# Mutating a minibinder against the TrkA RCK C-terminal domain

The target was the RCK C-terminal domain of the Trk system potassium uptake protein TrkA from *Haemophilus influenzae*.

Target sequence: KNVATLRHGIAEAIEIVAHGNVNTSNIVGRKIGELRLPMGIIIGALLRGNDVIIARRQVIIEEGDHIVIYLSDKKNVPEIEKLFQP

Starting binder: SIDFSEGVVRYDAKAKSEGERRRAISKVKRLVLDYIEFLIEKGKMSPSDSGMSDENAKELLRIVAEVLSQ

Predicted starting complex, target first:
């Protein structure tokens, strides 16, 4: 995973690859707006092949997507990793 | 190219080197994150939101497309 510190020092950006399918993943096959993410965790974009997909609420996550995630506090990284693991 | 109805910027990787592509993607990631932080600071997006509204997404899409066209 890629982790970057934003200019304020507490917010952080990570990139996580979506694995699994609708039956094995908490994320794959779900609309972004239907996800129940912990506070301060926001999906900003999906990188799918050669496409940059802005993370609108109706967008459905597919296996293999590289998910760009905004974290308001870098302490939340372990929580998001658990959520995106099958 | 831009598909506003789908909220997608299509980046033609065949026309770019590996290094150029990685740099473009890094710029996009930073723009996305800075824009989300801006929206939260302005009260236009909540830290409890899991996704972006269509209105905010259109603005971000335009910004991303401009950067990728360079």
């Amino acid at each position: 995973k890629n982790v970057a510190t934003l200019r304020h020092g507490i917010a952080e950006a990570i990139e996580i690859v979506a694995h699994g399918n609708v039956n094995t993943s908490n994320i794959v096959g779900r609309k972004i707006g239907e996800l129940r993410l912990p506070m301060g965790i926001i999906i900003g974009a999906l990188l799918r092949g050669n496409d940059v997909i802005i993370a609108r609420r109706q967008v459905i996550i597919e296996e293999g997507d590289h998910i760009v995630i905004y974290l308001s506090d870098k302490k939340n990284v372990p929580e998001i990793e658990k959520l995106f693991q099958p | 190219s831009i598909d506003f109805s789908e909220g997608v910027v299509r980046y033609d990787a065949k026309a770019k080197s590996e290094g150029e592509r990685r740099r473009a993607i890094s710029k996009v990631k930073r723009l996305v994150l800075d824009y989300i932080e801006f929206l939260i600071e302005k009260g236009k997006m909540s830290p409890s939101d899991s996704g972006m509204s269509d209105e905010n997404a259109k603005e971000l899409l335009r910004i991303v497309a401009e950067v990728l066209s360079q």

Each binding outcome was computed from the interface of a predicted structure; nothing was measured.

## Variant 1: binder Val28 and Leu68

Tyrosines in place of Val28 and Leu68 left predicted affinity about the same. Tyr28, on the first helix, lay against target Val52 as valine had, while Tyr68, on the second, lost leucine's marginal contact with that residue. Neither ring found a new partner, and the starting design was retained.

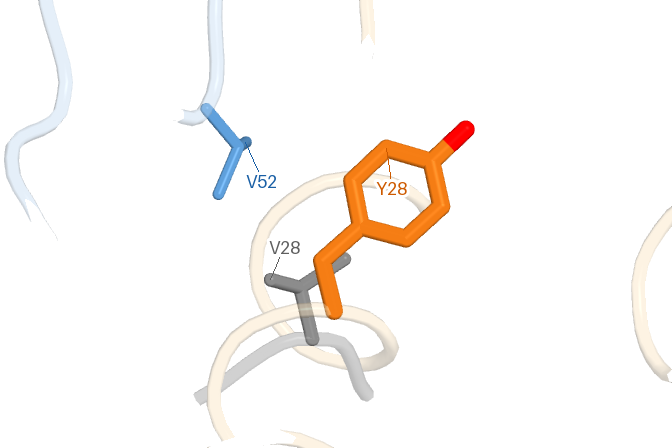
Tyrosine in place of binder Val28 beside target Val52, with the old side chain gray, the new one orange and the target blue. Dashes in these pictures mark polar contacts in a single prediction; the text goes by what most predictions agree on, which may be fewer bonds.

## Variant 2: binder Val8 and Met52

With proline in place of Val8 and leucine in place of Met52, predicted affinity rose sharply. Val8 had rested on target Asp51 and Ile53, whereas Pro8 only grazed the surface. Its neighbor Val9, however, moved its backbone hydrogen bond from target Val52 to Ile54 and settled against Ile54 and Arg56. Leu52 kept a backbone bond to target Ala55 but lost the one to Arg57.

Proline restricts the backbone and may have favored this new alignment, although neither loop mutation was tested alone. Both were carried forward.

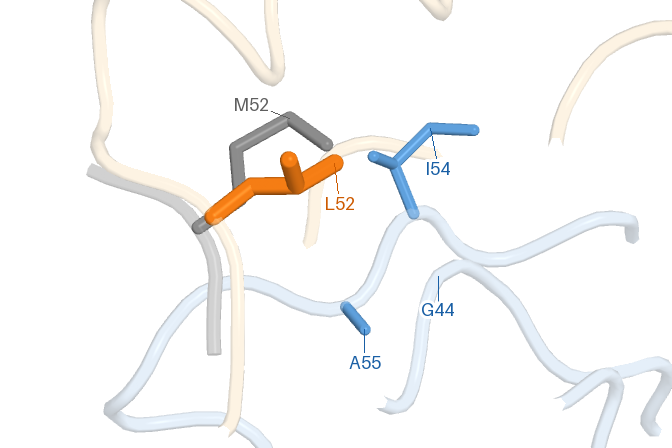
Leucine in place of binder Met52, with target Gly44, Ile54 and Ala55.

## Variant 3: binder Gly51 and Ala57

Arginine in place of Gly51 and aspartate in place of Ala57 were predicted to destabilize the complex. Where glycine had made only faint contacts, Arg51 brought a positive charge close to target Arg57. Asp57 kept alanine's partners, target Ile54 and Arg56, putting a carboxylate against the hydrophobic isoleucine. Either mismatch could have been costly.

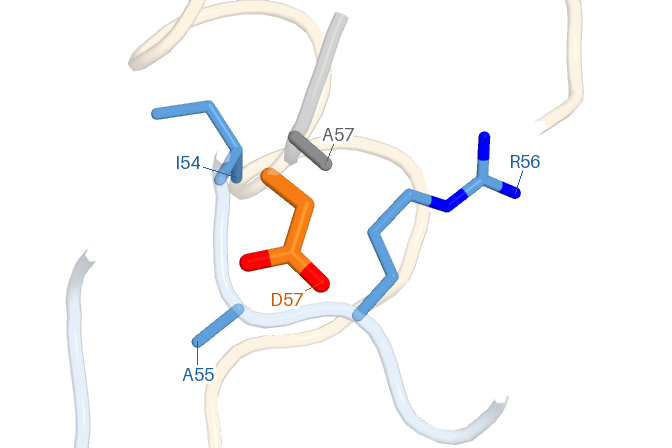
Aspartate in place of binder Ala57, with target Ile54, Ala55 and Arg56.

## Variant 4: binder Val9 and Ser50

Tyrosine in place of Val9, together with aspartate in place of Ser50, was computed to be favorable. Tyr9 preserved the backbone bond to target Ile54 and offered a broader surface to Ile54 and Arg56. Asp50 traded serine's contacts with target Ile32, Leu37 and Ile43 for a salt bridge to Arg57, which binder Asp49 gave up. A ring and an acid both plausibly suit this arginine-bearing loop, and the variant became the best design so far.

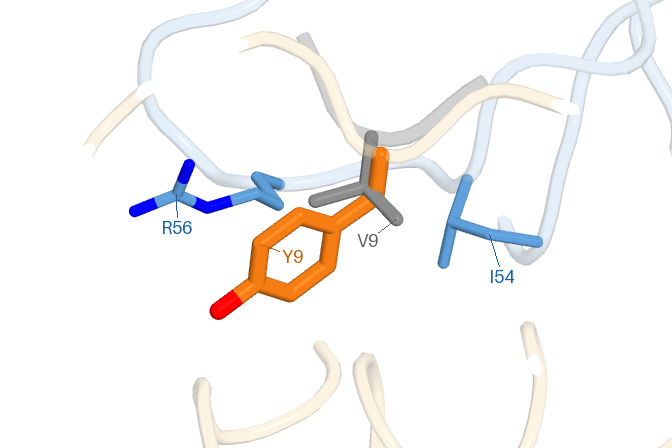
Tyrosine in place of binder Val9, with target Ile54 and Arg56.

## Variant 5: binder Tyr9 and Asp12

With valine back in place of Tyr9 and asparagine in place of Asp12, predicted affinity fell. Val9 still met target Ile54 and Arg56, but with a smaller side chain. Asn12 removed a like-charge pairing with target Asp51, which might have been expected to help. The result hinted that the ring mattered, though a role for Asp12 could not be excluded.

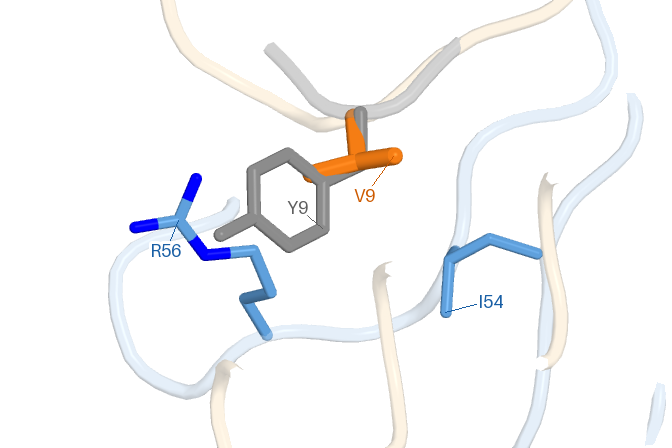
Valine in place of binder Tyr9, with target Ile54 and Arg56.

## Variant 6: binder Tyr11 and Asp12

Phenylalanine in place of Tyr11 and lysine in place of Asp12, both in the binder's strand, were computed to be slightly unfavorable. Phe11 kept the backbone bond to target Val52, and Lys12 turned the repulsion with target Asp51 into a salt bridge. These local contacts did not explain the decline; farther away, binder Glu37 lost its bridge to target Arg7.

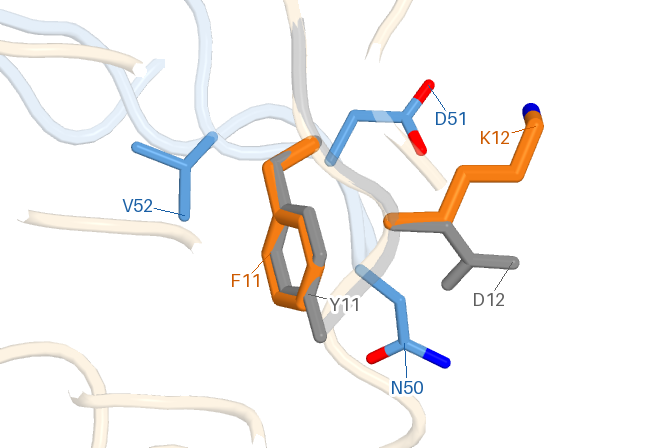
Phenylalanine and lysine in place of binder Tyr11 and Asp12, with target Asn50, Asp51 and Val52.

## Variant 7: binder Tyr9 and Ala15

Putting threonine in place of Tyr9 and asparagine in place of Ala15 lowered predicted affinity. Asn15 simply kept alanine's backbone bond to target Asn50. Thr9 stayed against target Ile54 and Arg56 and even added a hydrogen bond to the Ile54 backbone, which perhaps could not make up for the missing aromatic surface.

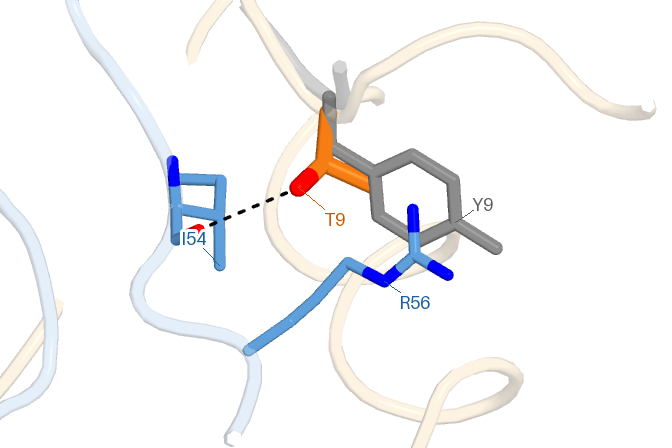
Threonine in place of binder Tyr9, with target Ile54 and Arg56.

## Variant 8: binder Arg21 and Leu68

Tryptophan in place of Arg21 and isoleucine in place of Leu68 were predicted to destabilize the complex. Arg21, on the first helix, had donated a hydrogen bond to the backbone of target Gly49; the indole instead lay across target Leu47, Gly49 and Asn50. Ile68 remained as peripheral as leucine, so the lost bond seemed the likelier cause.

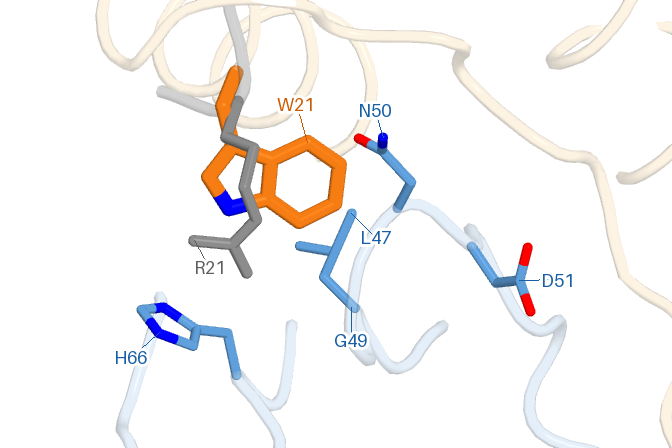
Tryptophan in place of binder Arg21, with target Leu47, Gly49, Asn50, Asp51 and His66.

## Variant 9: binder Asp12 and Ile40

When glutamine went in place of Asp12 and tryptophan in place of Ile40, predicted affinity fell. Gln12 relieved the repulsion with target Asp51 but made little contact. Trp40 left isoleucine's partner, target Tyr70, for target Val3, Ala4 and Arg7, and binder Asp50 lost its bridge to target Arg57. The indole may have been too bulky for the original site.

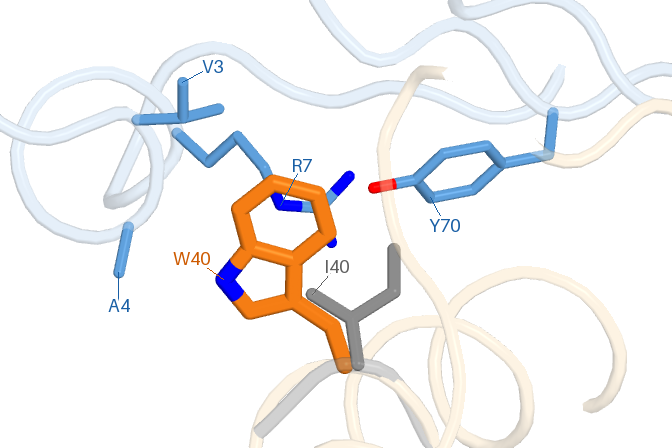
Tryptophan in place of binder Ile40, with target Val3, Ala4, Arg7 and Tyr70.

## Variant 10: binder Glu6 and Arg21

Leucine in place of Glu6 with phenylalanine in place of Arg21 was computed to be unfavorable. Leu6 forfeited a salt bridge to target Arg56, and Phe21 exchanged the bond to target Gly49 for contact with Leu47 and His66. Binder Tyr9 also slipped from target Ile54 to Val52, the starting design's backbone pairing. Both the lost polar contacts and the slip may have contributed.

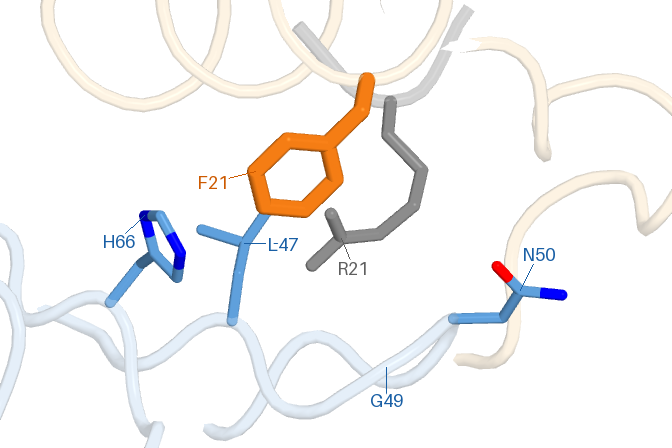
Phenylalanine in place of binder Arg21, with target Leu47, Gly49, Asn50 and His66.

## Variant 11: binder Tyr9 and Val32

With tryptophan in place of Tyr9 and histidine in place of Val32, predicted affinity fell steeply. The binder could not be placed reliably, so there were no new contacts to interpret. Val32 had fitted against Gly44 and Val68 on the target's sheet, where a larger, polar ring would probably be hard to accommodate.

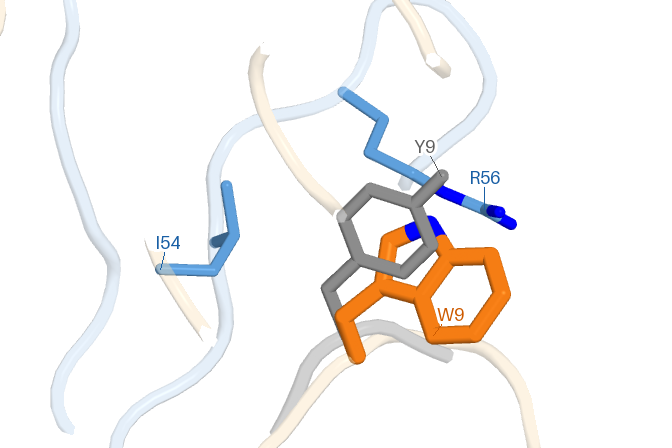
Tryptophan in place of binder Tyr9, with target Ile54 and Arg56.

## Variant 12: binder Leu33 and Glu37

Isoleucine in place of Leu33 and aspartate in place of Glu37 were predicted to destabilize the complex. Ile33 held on to target Glu12 and Tyr70 while exchanging Ala11 for Leu6 and Ala13. Asp37 still hydrogen-bonded to target Tyr70 but lost glutamate's packing against it and the salt bridge to target Arg7, suggesting that reach mattered as well as charge.

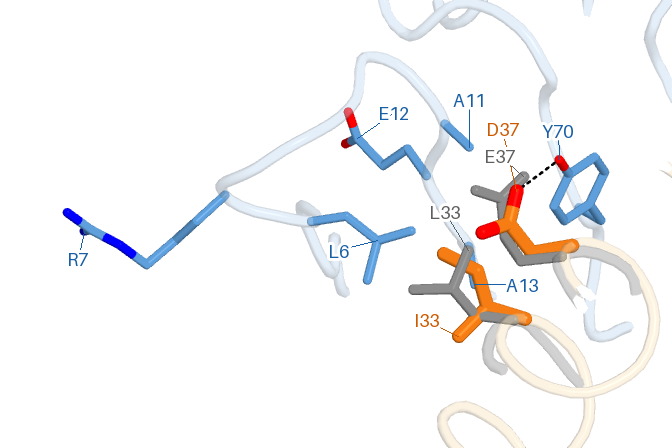
Isoleucine and aspartate in place of binder Leu33 and Glu37, with target residues including Arg7, Glu12 and Tyr70.

## Variant 13: binder Arg21 and Ile36

Serine in place of Arg21, paired with leucine in place of Ile36, reduced predicted affinity. Leu36 met target Ile42 and Tyr70 just as isoleucine had. The short Ser21 only brushed target Asn50 and made no bond to Gly49, again pointing toward the arginine, although a poorer fit of Leu36 remained possible.

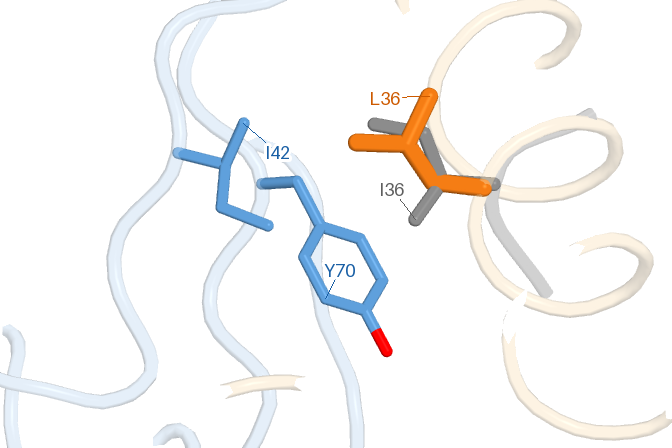
Leucine in place of binder Ile36, with target Ile42 and Tyr70.

## Variant 14: binder Arg21 and Ser48

Threonine in place of Arg21 and phenylalanine in place of Ser48 were computed to be unfavorable. Thr21 lost the bond to target Gly49 and found no lasting substitute. Phe48 extended serine's contact with target Met39 to Gly40, but the binder moved on the target, and its Tyr9 lost the backbone bond to target Ile54. Those losses presumably outweighed the added packing.

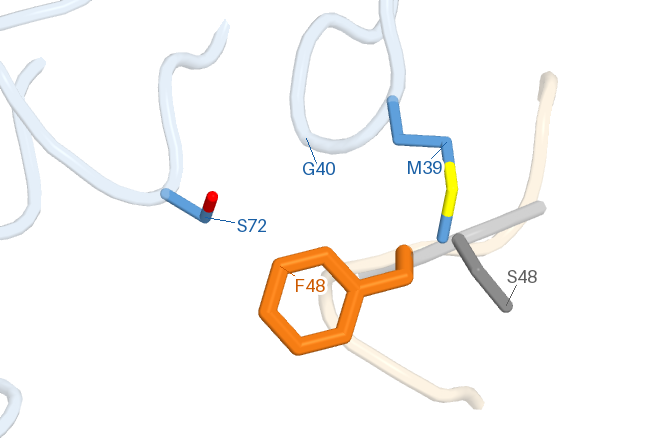
Phenylalanine in place of binder Ser48, with target Met39, Gly40 and Ser72.

## Variant 15: binder Tyr9 and Ala57

Tryptophans in place of Tyr9 and Ala57 were computed to be about neutral and were not kept. Trp9 retained the backbone bond to target Ile54 but leaned only on Arg56. Trp57 covered target Gly44 and Ile54 through Arg56, far more than alanine had, perhaps offsetting losses such as the contact between binder Ile40 and target Tyr70. Tolerance of Trp9 here made His32 the stronger suspect in variant 11.

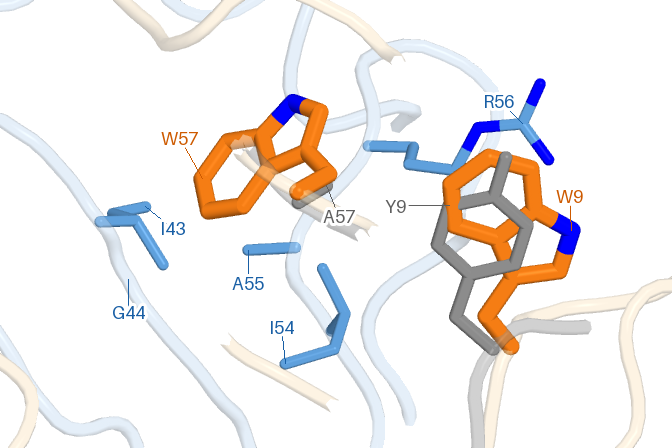
Tryptophans in place of binder Tyr9 and Ala57, with target Ile43, Gly44, Ile54, Ala55 and Arg56.

## Variant 16: binder Tyr9 and Asp50

With leucine in place of Tyr9 and threonine in place of Asp50, predicted affinity was essentially unchanged. Leu9 reproduced tyrosine's contacts with target Ile54 and Arg56, while Thr50 gave up the salt bridge to target Arg57. Apparently neither the ring nor that bridge was indispensable. Variant 4 remained the best design so far.

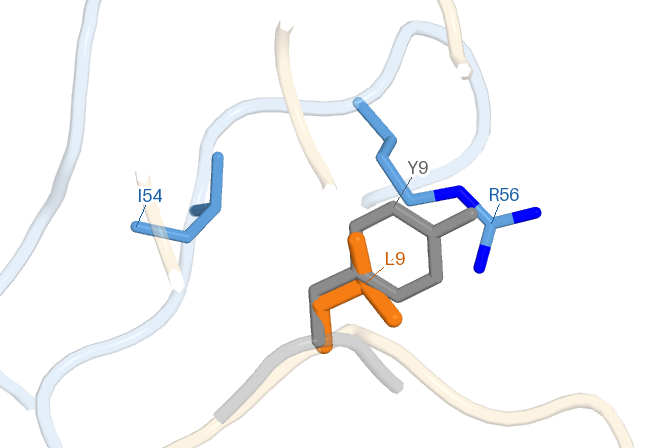
Leucine in place of binder Tyr9, with target Ile54 and Arg56.

## Variant 17: binder Tyr9 and Pro47

Glutamate in place of Tyr9 and aspartate in place of Pro47 were predicted to destabilize the complex. Glu9 formed a salt bridge with target Arg56 but lost tyrosine's packing there and on Ile54. Asp47 kept proline's backbone bond to target Gly40 and added contact with Gly40 and Ser72. Charge pairing may have been a poor substitute for nonpolar coverage at position 9, though Asp47 could also have cost something.

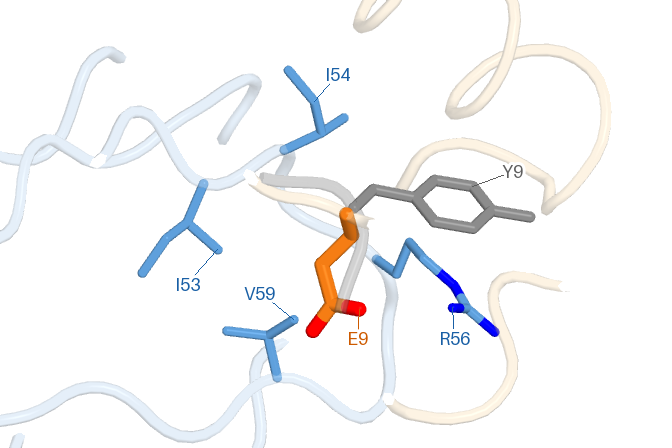
Glutamate in place of binder Tyr9, with target Ile53, Ile54, Arg56 and Val59.

## Variant 18: binder Pro47 and Gly51

Leucine in place of Pro47 and valine in place of Gly51 were predicted to stabilize the complex slightly. Binder Leu47 preserved the backbone bond to target Gly40 and nestled against Gly40 and Ser72. Val51 reached target Ala55 and Arg57, where glycine had offered no side chain, and binder Asp50 gained a backbone bond to target Ile43. The loop seemed to fit more closely, and both mutations were kept.

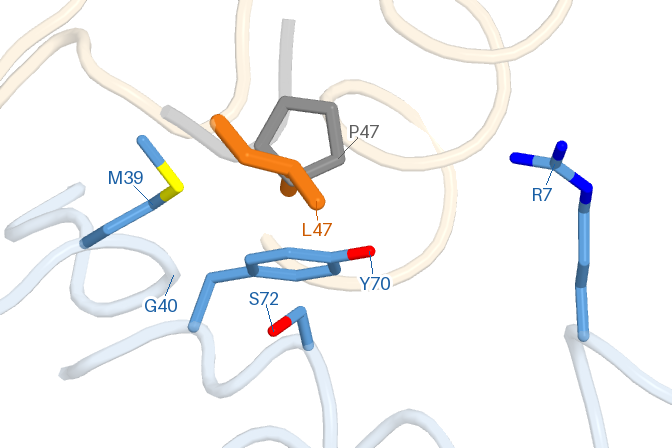
Leucine in place of binder Pro47, with target Arg7, Met39, Gly40, Tyr70 and Ser72.

## The final design

Variant 18 was the best overall, with predicted affinity far above that of the start. It carried Pro8 and Leu52 from variant 2, Tyr9 and Asp50 from variant 4, and its own Leu47 and Val51.

Final binder: SIDFSEGPYRYDAKAKSEGERRRAISKVKRLVLDYIEFLIEKGKMSLSDDVLSDENAKELLRIVAEVLSQ

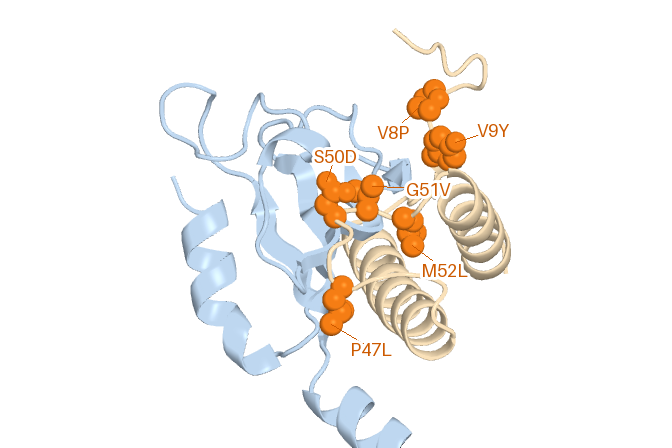
The final complex, with the target pale blue, the binder pale orange and side chains that differ from the start as orange spheres.

## What this target wants from a binder

The predictions favored backbone pairing of binder residues 9, 11 and 13 with target Ile54, Val52 and Asn50, an alignment that arrived with the Pro8 and Leu52 pair. Position 9 did best with a sizeable hydrophobic side chain over target Ile54 and Arg56: tyrosine, or leucine in one comparable variant. In the loop between the helices, the models favored nonpolar residues at 47, 51 and 52, while the salt bridge from Asp50 appeared replaceable.

On the binder's first helix, the favored pattern was arginine at 21 reaching target Gly49, a compact valine at 32, and Leu33, Ile36, Glu37 and Ile40 gathered around target Tyr70. On the second, Leu60 and Leu61 covered target Ile54 but were never varied.

Because mutations came in pairs, these preferences are inferences. With that caveat, the predictions argued against replacing binder Arg21, shortening Glu37, or introducing histidine at 32, tryptophan at 40, small or acidic residues at 9, or Arg51 together with Asp57. Nor did they reward any variant that removed the apparent charge clash at binder Asp12.